# Tuning a minibinder against a Chloroflexota polymerase beta domain

The target was a DNA polymerase beta domain protein region from Chloroflexota bacteria, possibly one domain of a larger protein. The site was a mostly helical surface mixing hydrophobic and charged side chains, and the binder was a 63-residue miniprotein that met it with two helices and an N-terminal loop.

Target sequence: MGADISFDTIFADTPVVVAWLFGSRAGGRVHARSDFDIAVLFAPETTREERARWRLELIGRLSAAYRSDAIDLAVLNDAPPLLRYEALRPRHVLYNRNDEERVAFEVRTMQEWFDWAPRYRRMLRARMKQFAEGNVRLGP

Starting binder: MKKLSKEALEEYEELIEMLDSLMDIYEKYIESGFSDVEKFPESNNEEKDSVFEQLEEFKPRNS

Predicted starting complex, target first:
Amino acid sequence: MGADISFDTIFADTPVVVAWLFGSRAGGRVHARSDFDIAVLFAPETTREERARWRLELIGRLSAAYRSDAIDLAVLNDAPPLLRYEALRPRHVLYNRNDEERVAFEVRTMQEWFDWAPRYRRMLRARMKQFAEGNVRLGP
Amino acid sequence: MKKLSKEALEEYEELIEMLDSLMDIYEKYIESGFSDVEKFPESNNEEKDSVFEQLEEFKPRNS
Repeated sequence: MGADISFDTIFADTPVVVAWLFGSRAGGRVHARSDFDIAVLFAPETTREERARWRLELIGRLSAAYRSDAIDLAVLNDAPPLLRYEALRPRHVLYNRNDEERVAFEVRTMQEWFDWAPRYRRMLRARMKQFAEGNVRLGP
Repeated sequence: MKKLSKEALEEYEELIEMLDSLMDIYEKYIESGFSDVEKFPESNNEEKDSVFEQLEEFKPRNS
């Protein structure tokens, strides 16, 4: 009971538009705390509260299907730019009911990441400079 | 459910892969301490813009 999961069965009666597999299992990223990192995009009319409730339900469905308690489900509607980009990089789509909505989201995510990355790296560089001058301790 | 043809999806995926490759280059420059203004070559910025222009034909109409 492993790789032959029916994602249509898991997602079709939900407001999920697209689901992706990412993380250490899909692309070698270093979130080793879960065996399966799955990302979902919910329909735009869903509320944050509804998405939070669906997230818990879907973790249950996916855990049963994979026979694993090591499922993590990211809701990309609410995610920061780095997480959105990381979810898309492996290009591993599990479920998709609307190509146009998928394309719009993915293109926007790529554009946002191009726009966001310089500000993140500038901030990190400033923290490294302050650390070297003894002003700020680097750490978790 | 709206669907793109298989050929259109393949073309789309190629463009996304080009953007991912450009992002790898961009992140390398950013991580080395250069701003995107100082170091990312103009030809790479032009390529990025061209890919996003090509991607416009895959996006839904404004609604």

Every structure and every effect on binding here was computed by a prediction model rather than measured. Each design was compared with the parent sequence, meaning the best one up to that point.

## Helix 2 and the loop after helix 1

F52L was predicted to be a weaker binder than the parent sequence. The binder's Phe52 had rested against target Val107, Met110, Gln111 and Phe114. Leucine reached only the last two, and the pose shifted, which suggests that a smaller side chain left this hydrophobic patch underfilled.

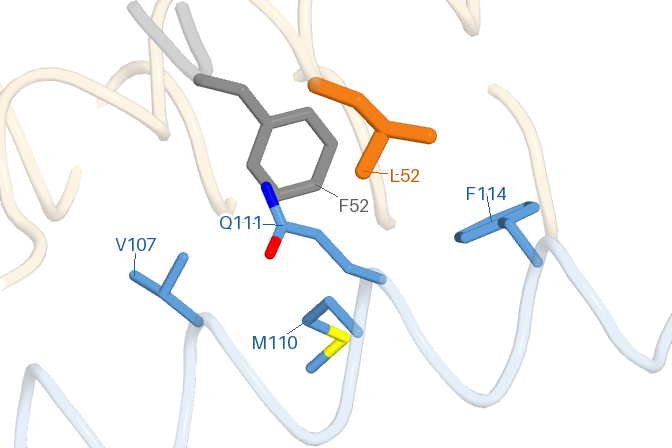
F52L beside target Val107, Met110, Gln111 and Phe114, with the old side chain gray, the new one orange and target residues blue. Dashes in these pictures mark polar contacts in a single prediction; the text follows the consensus of the predictions, so the two can differ.

I30L+G33W seemed to strongly disfavor complex formation in the model. Binder Ile30 had touched target Pro118 and Arg121, while the loop residue Gly33 had no steady contact. The variant could not be placed with confidence, and this design alone could not separate the two swaps.

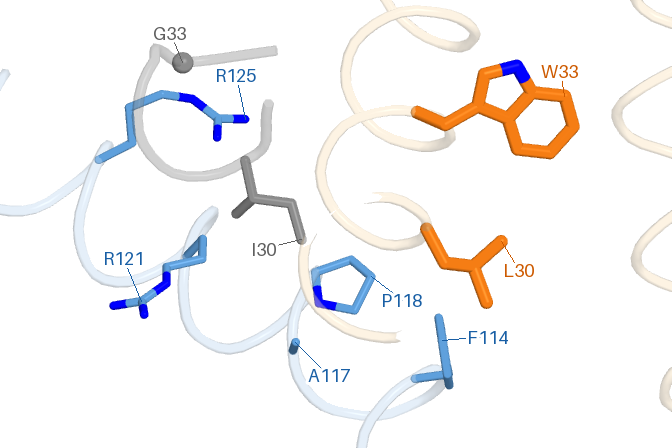
I30L+G33W on the parent's pose, near target Phe114, Ala117, Pro118, Arg121 and Arg125.

K2R+G33L greatly weakened the predicted association, again leaving no reliable pose. Binder Lys2 had made a backbone hydrogen bond with target Asp99 and a salt bridge with Glu100. Arginine could in principle do both, so suspicion fell on replacing the glycine.

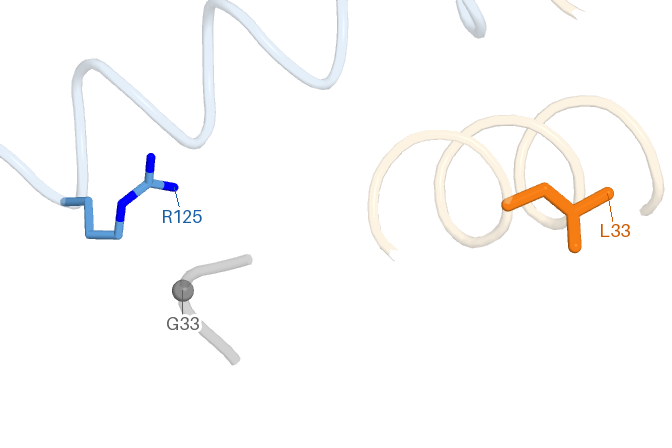
G33L on the parent's pose, near target Arg125.

G33Y, on its own, sharply loosened modelled binding and gave no trustworthy pose either. A large residue at binder position 33 was therefore enough to cause the failure. Lost contacts could not explain it, but the loop may need glycine's backbone freedom or lack room near target Arg125.

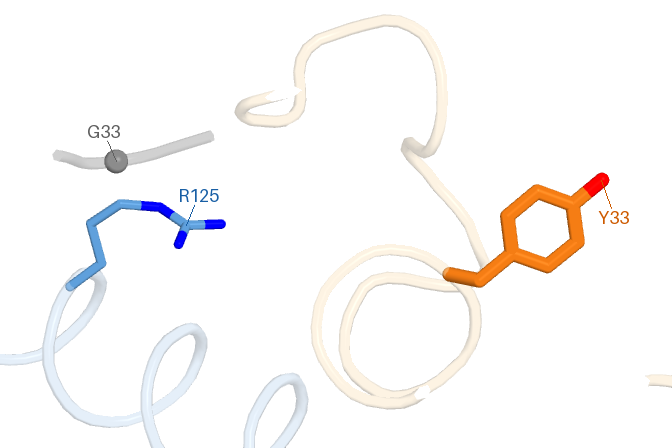
G33Y on the parent's pose, near target Arg125.

## The N-terminal loop and helix 1

If I had to sum up the prediction for L4V in a word, it would be worse. Binder Leu4 had lain against target Asp99 and hydrogen-bonded to it through the backbone, whereas valine touched only Glu100. The shorter, branched side chain probably seated the loop less well.

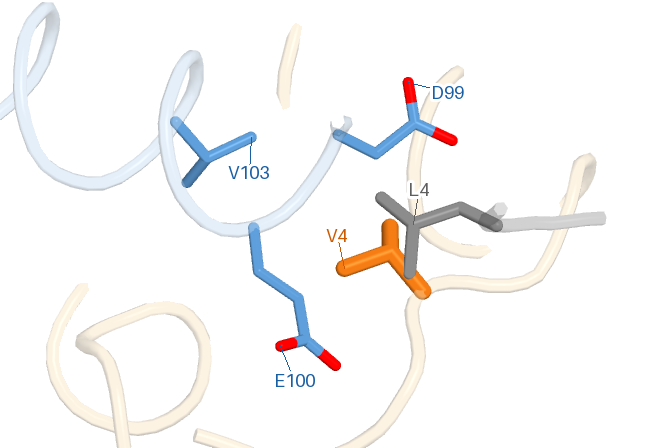
L4V beside target Asp99, Glu100 and Val103.

For E31A, no real effect on affinity was expected. Binder Glu31 had formed a salt bridge with target Arg121, and alanine made no steady contact. Exposed charge pairs compete with water and often contribute little, which may have applied here. The starting sequence remained the parent.

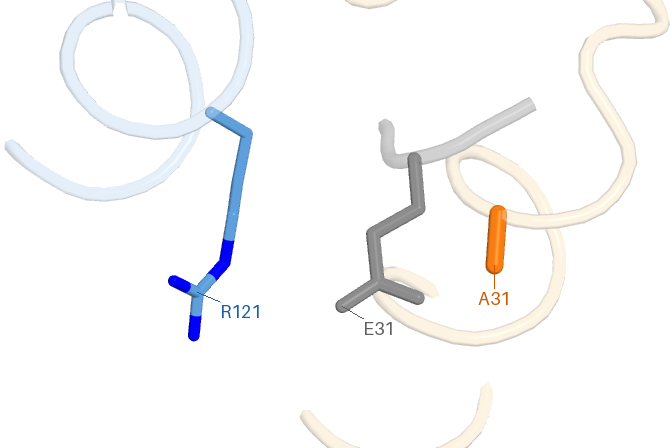
E31A beside target Arg121.

D20F came out as a stronger predicted binder and became the parent sequence. Binder Asp20 had made a hydrogen bond to target Tyr85 and a salt bridge with Arg89. Phenylalanine gave these up and nestled among Tyr85, Leu88, Arg89, Arg91 and Met110. Arginine offers a greasy stem and a flat head to an aromatic ring, so this charged-looking spot apparently rewarded burial more than charge pairing.

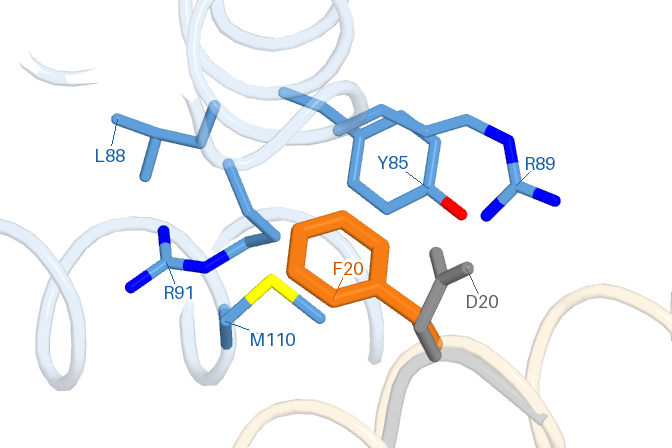
D20F among target Tyr85, Leu88, Arg89, Arg91 and Met110.

## Along helix 2

F52Q appeared to disfavor the modelled complex heavily. In this parent, binder Phe52 contacted target Met110, Gln111 and Phe114, and glutamine kept only Phe114. As with leucine, removing the ring meant covering less of the patch, and a polar amide presumably suited it even less.

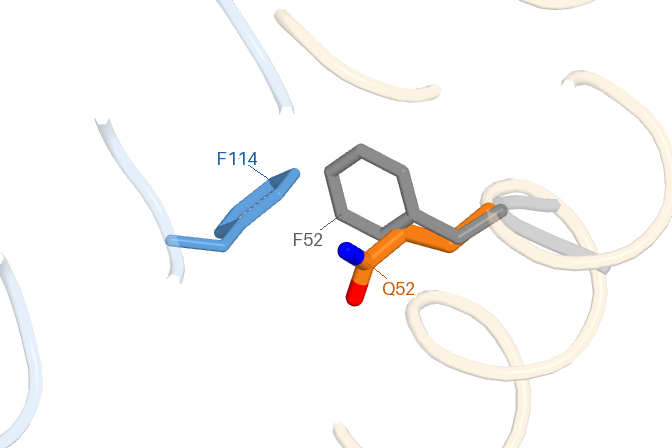
F52Q beside target Phe114, with the old binder overlaid on the new pose.

P60K strengthened the computed association and was carried forward. Binder Pro60 had touched target Glu100 and Ala104, yet lysine held no steady contact, so direct interactions did not explain the gain. Removing proline may have relaxed the end of helix 2, or the added positive charge may have suited the acidic surface nearby. The binder's N-terminal loop also rearranged, bringing Met1 against target Glu100 and Val103.

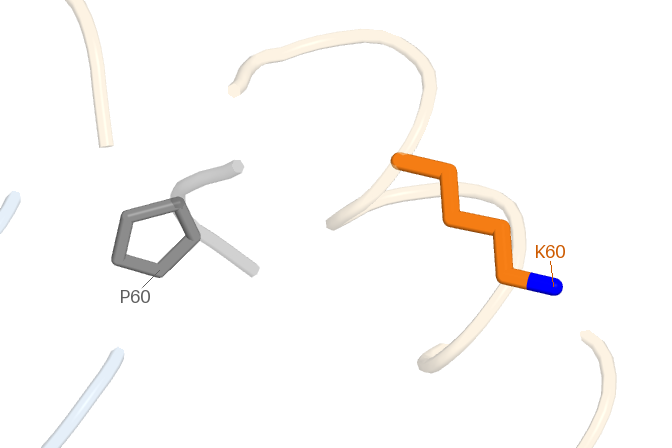
P60K with the old binder overlaid on the new pose and no target residue close enough to draw.

## Helix 1 and its neighbors

K2D+Y12F roughly preserved predicted binding and was not kept. Binder Lys2 had by then only grazed target Glu100. Aspartate sat close to that like charge but made a backbone hydrogen bond with Asp99. At binder position 12, phenylalanine lost tyrosine's hydrogen bond to target Glu106 and its contact with Val107, while lying against Val103 and Glu106. The hydroxyl looked dispensable, although the two swaps could have offset each other.

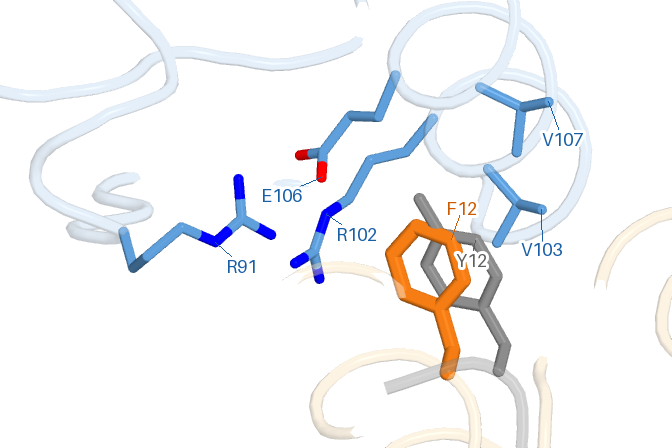
Y12F near target Arg91, Arg102, Val103, Glu106 and Val107.

For Y12H, the model's one-word verdict was worse. Histidine kept the binder's hydrogen bond to target Glu106 and its contact with Val103, but no longer reached Val107. Since phenylalanine had also lost Val107, the likelier problem was histidine's smaller, more polar ring.

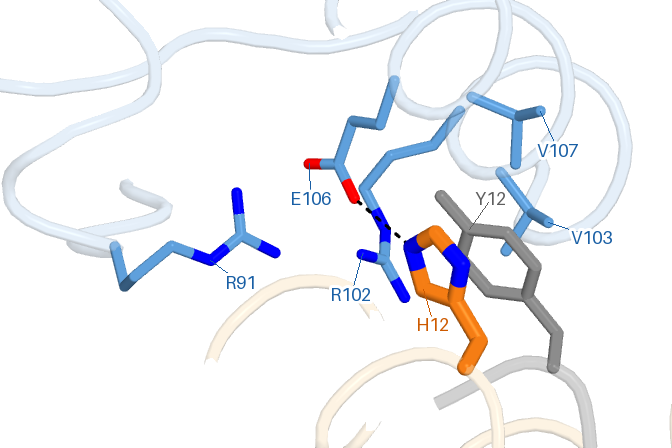
Y12H near target Arg91, Arg102, Val103, Glu106 and Val107.

The expected effect of L22A+I30N on affinity was strongly detrimental. Shrinking binder Leu22 removed its contact with target Phe114, which binder Leu19 also lost. Asn30 still touched target Arg121 but lacked the backbone hydrogen bond that Ile30 had made to Arg125. Both swaps stripped away hydrophobic surface, and either could have been responsible.

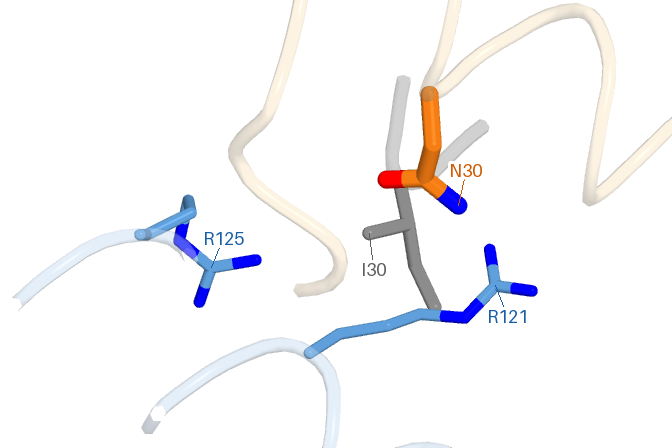
I30N beside target Arg121 and Arg125.

I16F was modelled as a weaker binder than the parent sequence. Binder Ile16 had touched target Met110, and phenylalanine added Arg91 and Glu106, so touching more residues was no guarantee of improvement. The ring may have been too bulky between those charged side chains, and binder Leu4 also lost its hold on target Glu100 and Val103.

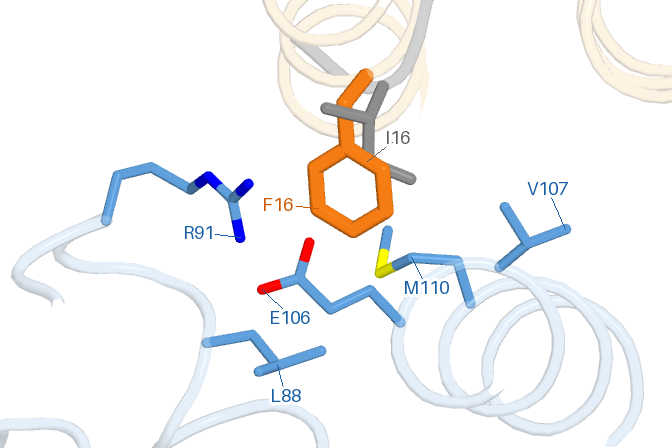
I16F near target Leu88, Arg91, Glu106, Val107 and Met110.

L22F seemed to disfavor complex formation in the prediction. Both side chains at binder position 22 met target Phe114, so the ring found no new partner, and binder Leu55 lost target Val107. The extra bulk perhaps nudged the helices, though the contacts gave no clear explanation.

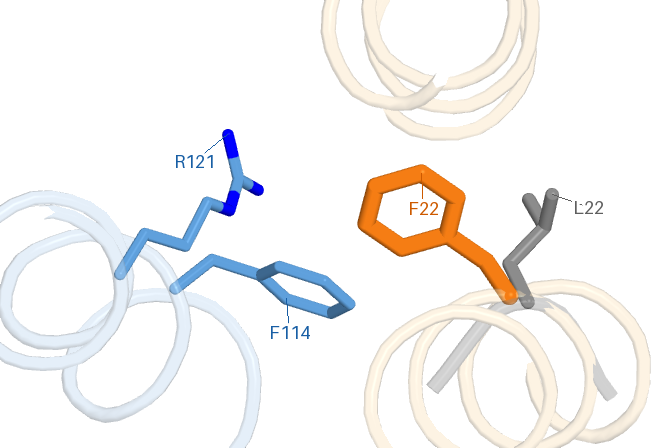
L22F near target Phe114 and Arg121, with the old binder overlaid on the new pose.

Y12R+Y26I severely weakened the computed association, leaving the pose undetermined. Binder Tyr12 had covered target Val103 and Val107 and hydrogen-bonded to Glu106, while Tyr26 had no steady contact in this parent. Arginine on the valines would plausibly fit poorly, but losing Tyr26 might also have disturbed the binder's own fold.

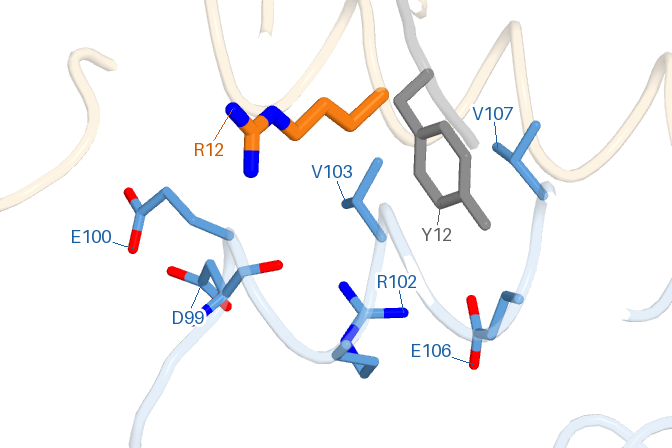
Y12R on the parent's pose, near target Asp99, Glu100, Arg102, Val103, Glu106 and Val107.

## The N-terminal loop and the helices

L4K+L55I loosened predicted binding. Binder Leu4 had leaned on target Glu100 and Val103, with a backbone hydrogen bond to Glu100, and lysine made no steady contact despite the acids nearby. Binder Ile55 touched target Val107 just as leucine had. That pointed to position 4, although neither swap was tested alone.

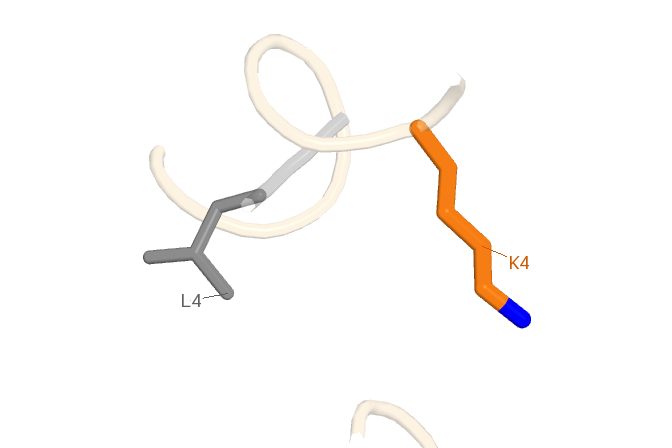
L4K with the old binder overlaid on the new pose and no target residue close enough to draw.

In a word, L4Y+I30W was predicted to be better, and it became the parent sequence. Binder Tyr4 kept leucine's contacts with target Glu100 and Val103, added Asp99, and moved its backbone hydrogen bond from Glu100 to Asp99. Binder Trp30 gave up the backbone bond to target Arg125 but spread across Ala117, Pro118 and Arg121. Broad rings plausibly suited both ends of the site, though the credit belongs to the pair.

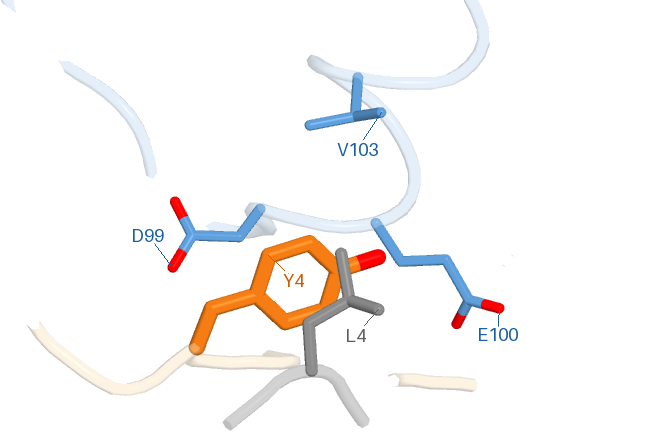
L4Y beside target Asp99, Glu100 and Val103.

I16M had no appreciable expected effect on affinity and was not retained. Binder residue 16 traded its contact with target Met110 for one with Glu106, and binder Glu13 gained a salt bridge to target Arg102 while approaching the like-charged Glu106. Flexible methionine may have fitted where rigid phenylalanine had been awkward.

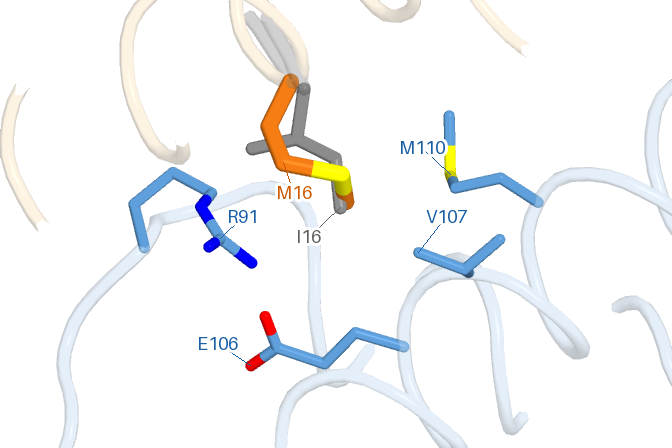
I16M near target Arg91, Glu106, Val107 and Met110.

M1G was predicted to be about as effective a binder as the parent sequence, which stayed in place. Binder Met1 had rested on target Arg97, and glycine made a backbone-to-backbone hydrogen bond with it instead. The terminal side chain seemed to matter little.

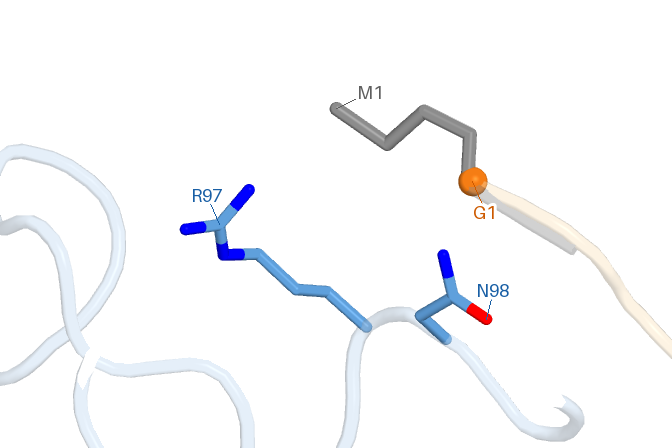
M1G beside target Arg97 and Asn98.

## What the predictions favor on this surface

The best design was L4Y+D20F+I30W+P60K, which had a confidently modelled interface and was predicted to bind far better than the start.

Its sequence: MKKYSKEALEEYEELIEMLFSLMDIYEKYWESGFSDVEKFPESNNEEKDSVFEQLEEFKKRNS

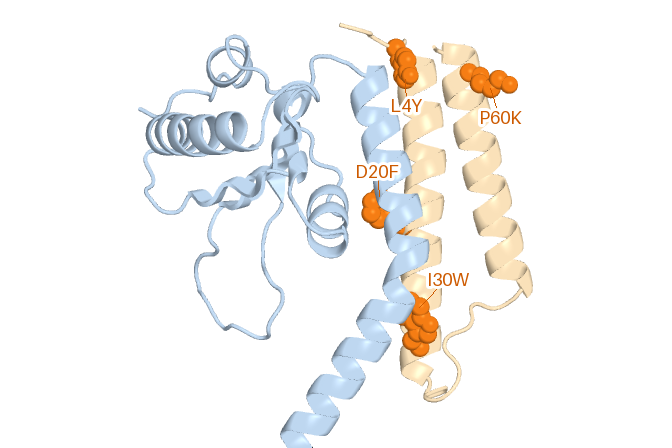
The final complex, with the target pale blue, the binder pale orange and side chains that differ from the start as orange spheres.

The predictions favor a largely hydrophobic binder face centered on target Met110 and Phe114. The best-supported choices are phenylalanine at binder position 52, covering target Val107, Met110, Gln111 and Phe114, and phenylalanine at 20, among target Tyr85, Leu88, Arg89, Arg91 and Met110. Binder Leu19, Leu22, Met23 and Tyr26 complete the shell around target Phe114.

Toward the ends of the site, they favor tyrosine or possibly phenylalanine at binder position 12, over target Val103. Binder Tyr4, by target Asp99 and Glu100, and binder Trp30, by target Pro118 and Arg121, are supported as a pair. Binder position 16 suits isoleucine or methionine, 33 is best left as glycine, and 60 does better with lysine than proline.

The things to avoid in the binder are bulky residues at 33, phenylalanine at 16 or 22, and smaller or more polar side chains at 4, 12 and 52. Salt bridges to target Arg89, Arg91 and Arg121 remain in the best model, but the one from binder Glu31 was expendable and the one from Asp20 was worth trading for a well-fitted ring.